The target is a bacterial protein containing a Nudix hydrolase domain. Its binding site spans strands, loops and part of a helix, mixing aromatic side chains with charged ones.

Target sequence: MSSDHSPSPIGPVAATLAAVIHQDRILLIRRANRPDAGRWAFPGGKIRAGETIMAAAHRELTEETGVQGQAMQLFDALDVFDREPSARPLAYSHFILIAVLFRWQQGEPQAGDDALDARWFSNAELDSLDVAHSFDVVRVARRALALATTQDQAGQA

Starting minibinder, 63 residues: DEDYEYVDEISFSRDGLYAYFFWVEKNGEKYEVFALANGEQKELDVFESEDDALNAAIAWAKR

Computed backbone of the complex, before any changes:
Amino acid sequence: MSSDHSPSPIGPVAATLAAVIHQDRILLIRRANRPDAGRWAFPGGKIRAGETIMAAAHRELTEETGVQGQAMQLFDALDVFDREPSARPLAYSHFILIAVLFRWQQGEPQAGDDALDARWFSNAELDSLDVAHSFDVVRVARRALALATTQDQAGQA
Amino acid sequence: DEDYEYVDEISFSRDGLYAYFFWVEKNGEKYEVFALANGEQKELDVFESEDDALNAAIAWAKR
Repeated sequence: MSSDHSPSPIGPVAATLAAVIHQDRILLIRRANRPDAGRWAFPGGKIRAGETIMAAAHRELTEETGVQGQAMQLFDALDVFDREPSARPLAYSHFILIAVLFRWQQGEPQAGDDALDARWFSNAELDSLDVAHSFDVVRVARRALALATTQDQAGQA
Repeated sequence: DEDYEYVDEISFSRDGLYAYFFWVEKNGEKYEVFALANGEQKELDVFESEDDALNAAIAWAKR
């Protein structure tokens, strides 16, 4: 048996994010903790045992921002990898992150536990944000904004 | 062999078929970009600055 340098993954672990849309803006939080400390990402977290995807996304949304939203649809599934710093051999966690589209219902964003800030951003503002590197935040945010517009138009037809 | 220090990671790859994710480690005065590709850790490039290494890792992830 060699001195092994093979990766030692943990997971996959189910997780979720809440993409909340209000007046053509998307809700992001500024992360307090590593990875991505100080960077903007969606509210979200692990799905608990026995918890549905929608319930987990809504729970994380409320806990991290105080915002209430109406869940609309699942719209993306992403691989996210979290490398263990300094681990030798290489070790990492693999998350499958399910993105849920929400329409805002009530509440002004207030950063909750483990968040430094919570704010609404327009599509144009996304290019100037220091976003998390754990996944392609801007691409996901723009997809959510586009889907919300399509839902509004379909509802009007 | 060297004193590698974790700097940051880009925890995705858009196509996901050839590389799973990317990270940056500091080694002395240099910043090295790695990927997990084909089940193996591979060194992709070396830079003099952290920002250049991170931007390269991001560019790799978005290919």

The site includes target residues Asp79 to Arg83 on a strand and His133 to Asp136 on a loop. Every structure and outcome here is a prediction, and none rests on measurement. Each variant is compared with its parent, the best design so far.

## Variant 1: F12L

Will F12L let the binder engage the target more strongly?

Result: No, less strongly, by prediction. In a binder loop, Phe12 rests against target Phe135 and Asp136. Leucine may lack the broad face needed there, but the variant yields no reliable pose to inspect.

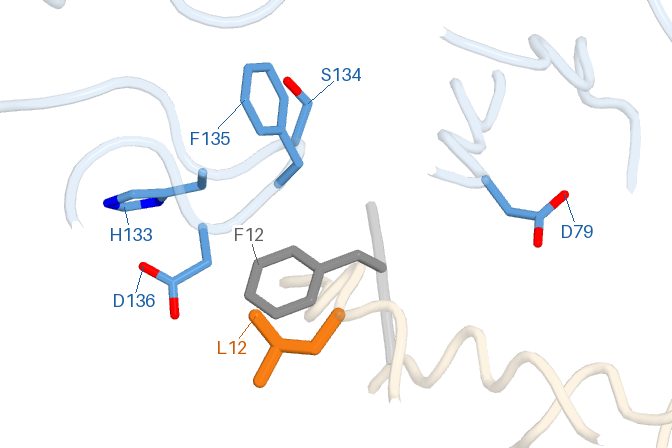
F12L, with the old side chain gray, the new one orange, and target residues including Phe135 and Asp136 blue. In every panel, a dashed line is a polar contact in that particular model; only those that persist from model to model count as bonds in the text.

## Variant 2: I10K and F12Y

Do I10K and F12Y make a better, worse or equivalent binder?

Result: A worse predicted binder. Ile10, on the binder's first strand, lies against target His133. Lysine brings charge to that contact, while tyrosine adds a hydroxyl to the ring at 12. The pose is uncertain, and neither substitution can be singled out.

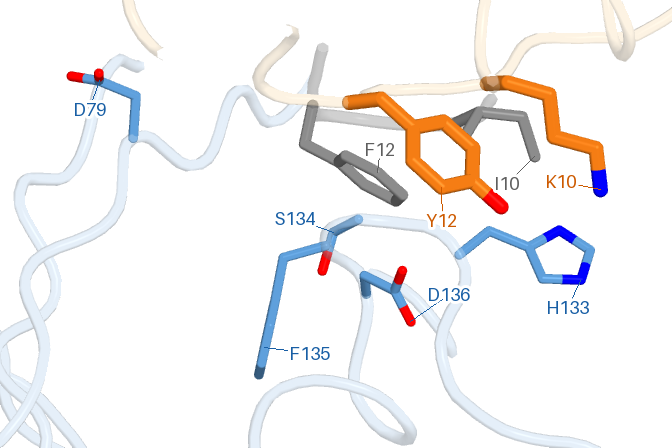
I10K and F12Y near target His133, Phe135 and Asp136.

## Variant 3: I58N

How is binding affected by I58N?

Result: Negatively, in the prediction. Ile58, on the binder's helix, only grazes target His133, which explains little. Polar asparagine might disturb the helix's own packing, though the variant cannot be placed confidently.

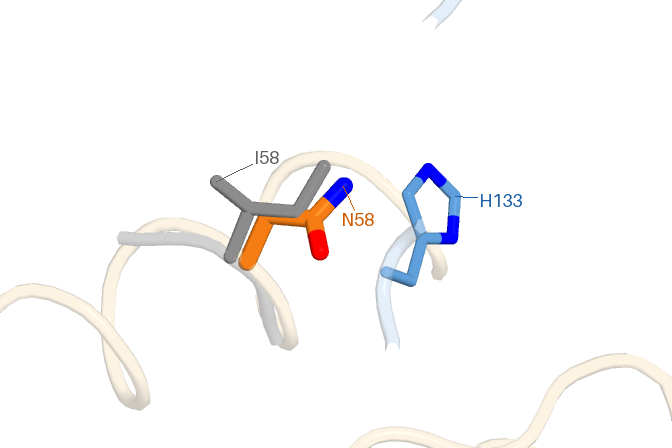
I58N overlaid on the parent's pose beside target His133.

## Variant 4: Y6W and E25R

Does combining Y6W and E25R improve binding?

Result: No, a predicted regression. Binder Tyr6, on the first strand, contacts target Arg83 and Pro85, while Glu25, on the second, forms a salt bridge with that arginine. No dependable pose emerges. Charge reversal could cause repulsion, and tryptophan could be too bulky.

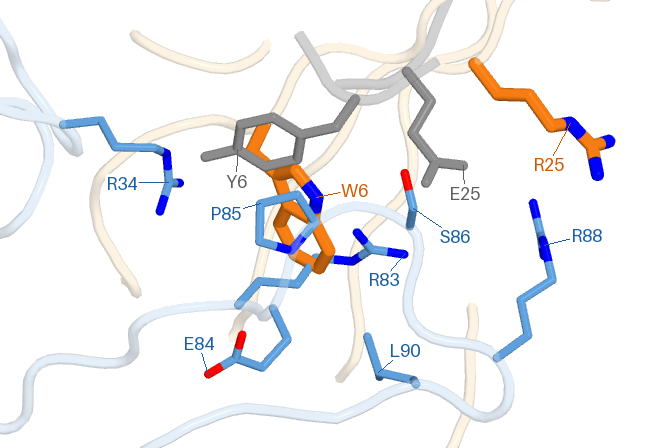
Y6W and E25R overlaid on the parent's pose near target Arg83, Pro85 and Arg88.

## Variant 5: S11Y and Y20V

Should we prioritize making the variant with S11Y and Y20V?

Result: No; expected binding falls. Binder loop residue Ser11 makes backbone hydrogen bonds with target Phe81 and His133, and second-strand Tyr20 leans on Phe81. A large ring at 11 might crowd this close approach, but the pose is unresolved and valine may also contribute.

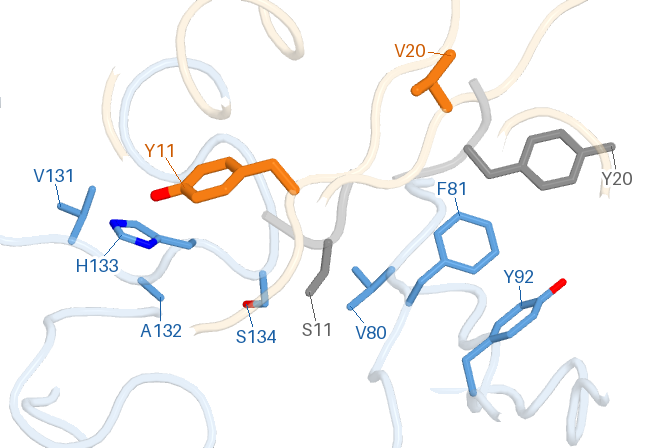
S11Y and Y20V overlaid on the parent's pose near target Phe81, His133 and Ser134.

## Variant 6: L36R

Does L36R raise binding?

Result: It doesn't; it lowers predicted binding. Leu36, on the binder's third strand, nestles against target Pro7 and Tyr92. Charged arginine probably suits these rings less well, although its placement is uncertain.

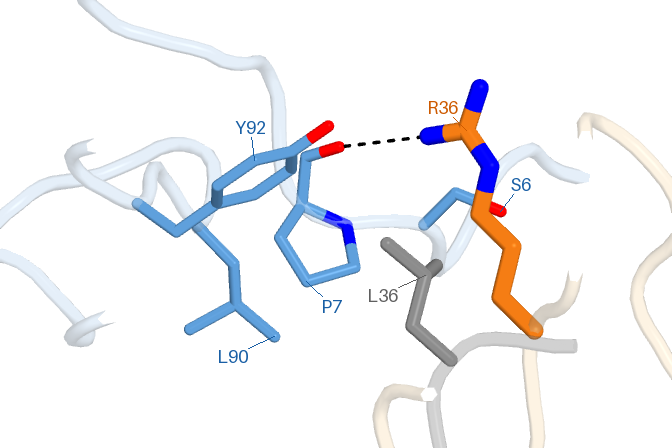
L36R near target Pro7, Leu90 and Tyr92.

## Variant 7: D8H

Will D8H let the binder engage more strongly?

Result: No, less strongly, as modelled. Binder Asp8, on the first strand, forms a salt bridge with target Arg39 and a hydrogen bond with His133. Losing the negative charge presumably costs the bridge, though no trustworthy pose confirms it. The starting design remains the parent.

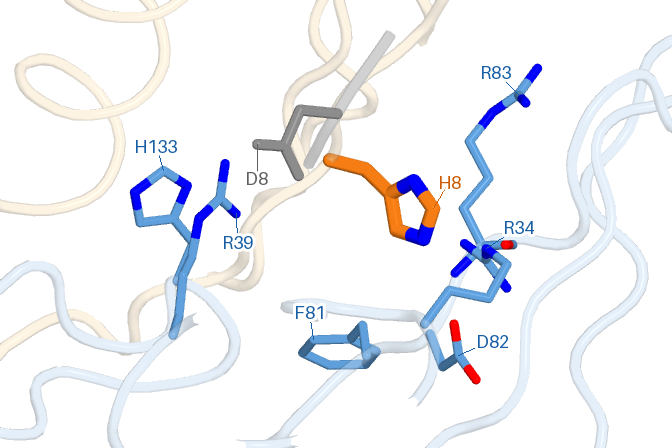
D8H overlaid on the parent's pose near target Arg39 and His133.

## Variant 8: F12Y and Y20Q

With F12Y and Y20Q, is the binder better, worse or equivalent?

Result: A far better predicted binder. Tyr12 keeps the contacts with target Phe135 and Asp136 and adds His133. Binder Gln20, slimmer and more polar than tyrosine, still meets target Phe81. F12Y also appears in the unsuccessful variant 2, so its partner matters and credit belongs to the pair. Both carry forward.

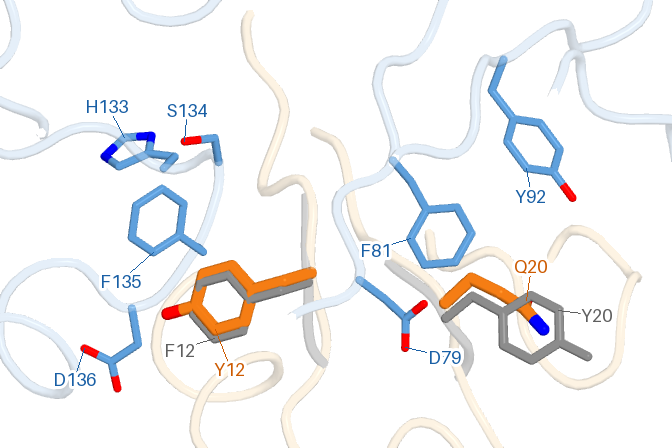
F12Y and Y20Q near target Phe81, His133, Phe135 and Asp136.

## Variant 9: Y6F and I10V

How do Y6F and I10V affect binding?

Result: Positively, by prediction. In this parent, Tyr6 contacts only target Pro85, whereas Phe6 also reaches Arg83. The smaller Val10 retains contact with target His133. Closer packing at 6 may help, though the effects are not separated. Both carry forward, despite binder Arg14 losing its salt bridge with target Asp136.

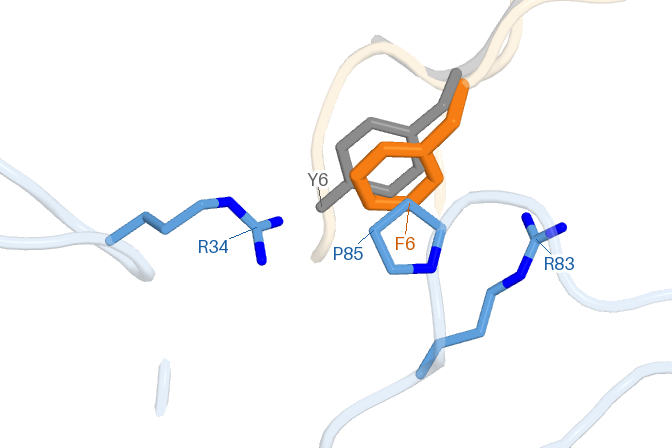
Y6F near target Arg34, Arg83 and Pro85.

## Variant 10: E9Q

Does E9Q represent an improvement in binding?

Result: Yes, a large predicted improvement. Glu9, on the binder's first strand, sits close to the likewise negative target Asp82. Neutral glutamine forms a hydrogen bond with Asp82 and keeps the one to target Arg83's backbone. Trading repulsion for a bond likely explains the gain, even though binder Asp8 now approaches another acid, target Asp36. E9Q joins the parent.

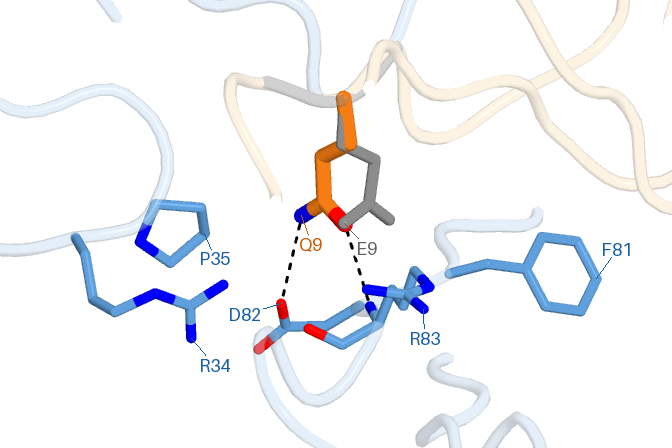
E9Q near target Asp82 and Arg83.

## Variant 11: E25R and L36Y

Does the variant with E25R and L36Y deserve priority?

Result: No; expected binding falls sharply. The parent's Glu25 pairs with target Arg83 and Arg88, and its Leu36 touches target Tyr92. The variant has no convincing pose. Both variants containing E25R fare worse, consistent with repulsion, but neither isolates it, and tyrosine's bulk may also matter.

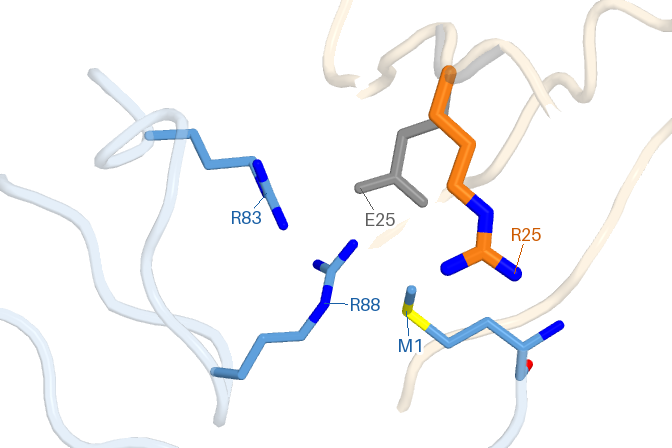
E25R overlaid on the parent's pose near target Arg83 and Arg88.

## Variant 12: Q9A

Would you say Q9A raises binding?

Result: It doesn't; it greatly lowers computed binding. Alanine cannot make glutamine's hydrogen bonds to target Asp82 and the Arg83 backbone. The binder shifts, leaving Ala9 just brushing target His133, which suggests those bonds help hold it in place.

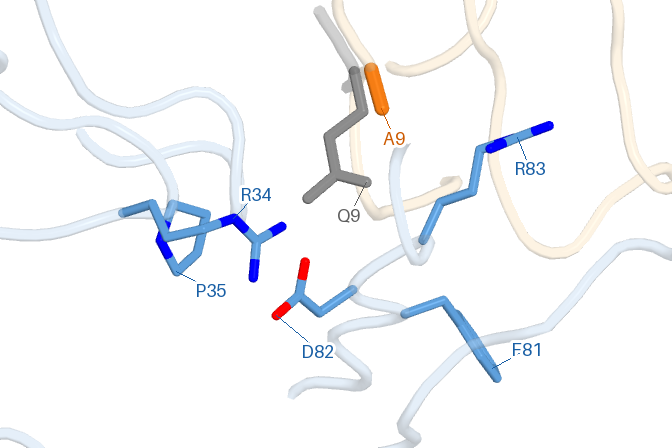
Q9A near target Phe81, Asp82 and Arg83.

## Variant 13: L54N

Will L54N make the binder hold the target more strongly?

Result: No, far less strongly, in the prediction. Leu54, on the binder's helix, presses against target His133, while asparagine keeps no stable target contact. Lost nonpolar packing seems to outweigh a new hydrogen bond from binder Asp8 to that histidine.

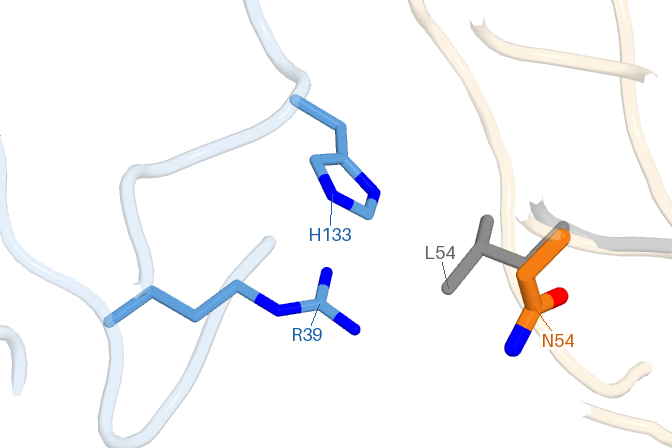
L54N near target Arg39 and His133.

## Variant 14: Q9D and I58A

How do Q9D and I58A rate together: better, worse or equivalent?

Result: A far worse predicted binder. Aspartate returns negative charge to the position facing target Asp82, and alanine shortens a helix side chain that contacts target His133 in this parent. Either could hurt, and no reliable pose distinguishes them.

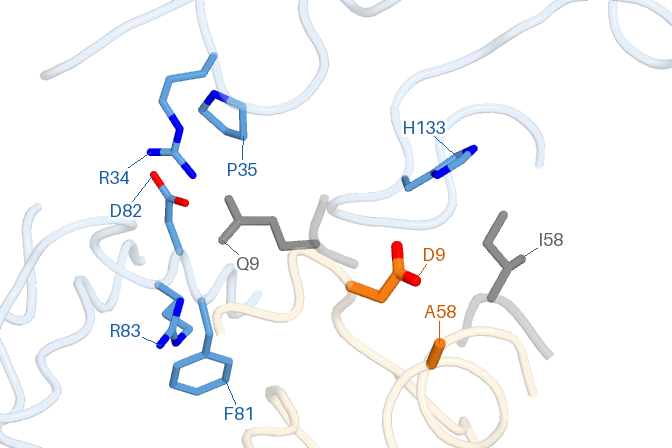
Q9D and I58A near target Asp82, Arg83 and His133.

## Variant 15: F6Y and S11V

How is binding affected by F6Y and S11V?

Result: Very negatively, as modelled. Either ring at 6 contacts target Arg83 and Pro85. Val11 loses serine's hydrogen bonds to target Phe81, and its backbone now pairs with His133 and Phe135. Binder Gln9 trades its bond to target Asp82 for one to Phe81's backbone, and binder Leu54 leaves His133. Branched valine, lacking a hydroxyl, plausibly drives this rearrangement, but is not tested alone.

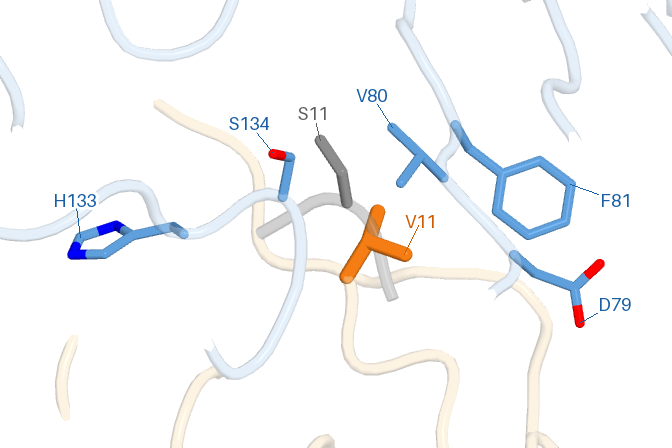
S11V near target Val80, Phe81, His133 and Ser134.

## Variant 16: V10N and W23D

Are V10N and W23D together an improvement?

Result: No, a large predicted regression. Binder Val10 touches target His133, and second-strand Trp23 lies across target Arg83 and Leu90. Small polar replacements probably sacrifice this packing, although the pose is uncertain and their separate costs are unknown.

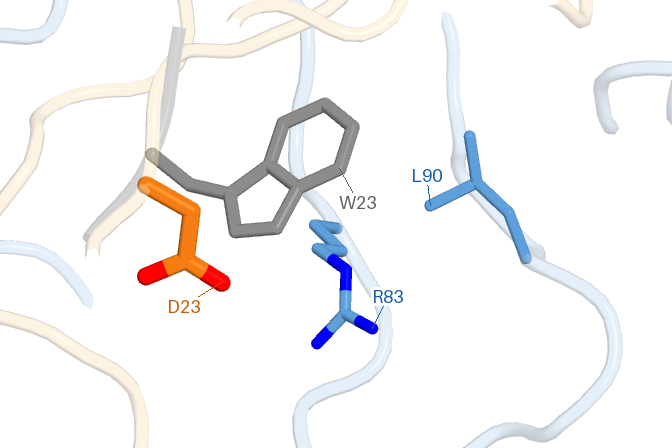
W23D overlaid on the parent's pose near target Arg83 and Leu90.

## Variant 17: Q9V and R14D

Should we prioritize Q9V with R14D?

Result: No; expected binding falls steeply. Val9 touches target Arg83 but lacks glutamine's hydrogen bonds. In the binder's loop, R14D removes a positive charge near target Arg139, yet aspartate finds no lasting partner. The lost bonds at 9 may dominate, as Q9A suggests.

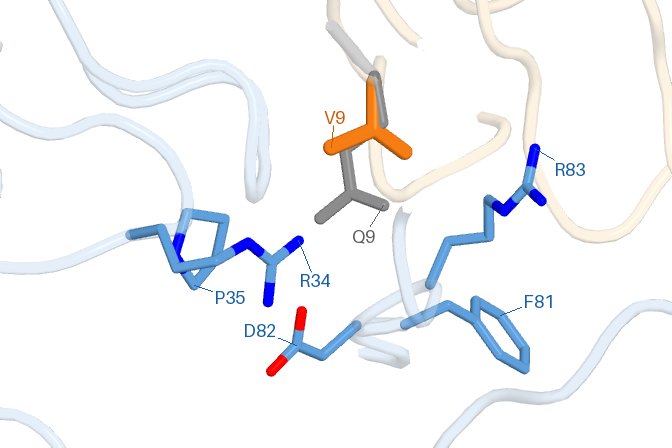
Q9V near target Asp82 and Arg83.

## What the target wants

The best predicted design is variant 10, which carries Y6F, E9Q, I10V, F12Y and Y20Q and ranks far above the start.

Final sequence: DEDYEFVDQVSYSRDGLYAQFFWVEKNGEKYEVFALANGEQKELDVFESEDDALNAAIAWAKR

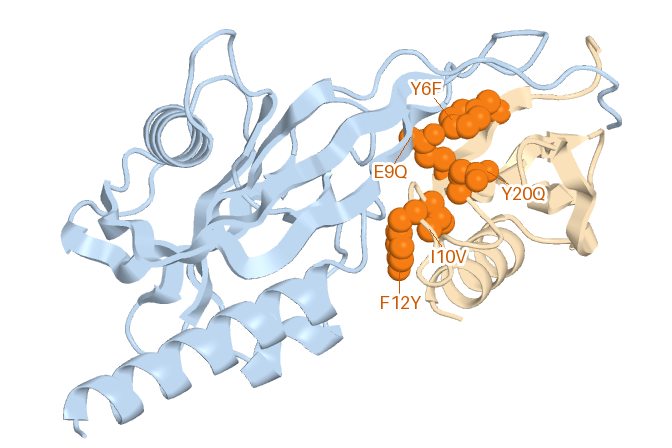
The final complex, with the target pale blue, the binder pale orange, and side chains that differ from the start as orange spheres.

The predictions favor a binder whose first strand and following loop connect the target's Phe81 to Arg83 stretch with its His133 loop. The clearest preference is glutamine at binder position 9, offering hydrogen bonds without charge beside target Asp82. Single substitutions also support aspartate at 8, an aromatic ring at 12, and nonpolar side chains at 36, 54 and 58.

Paired substitutions give less certain support to phenylalanine at binder position 6, valine at 10, serine at 11, glutamine at 20, tryptophan at 23, and glutamate at 25 facing the target's arginines. The predictions argue against acidic or small nonpolar residues at 9, added bulk at 11, positive charge at 25 or 36, and polar replacements for the aliphatic side chains around target His133.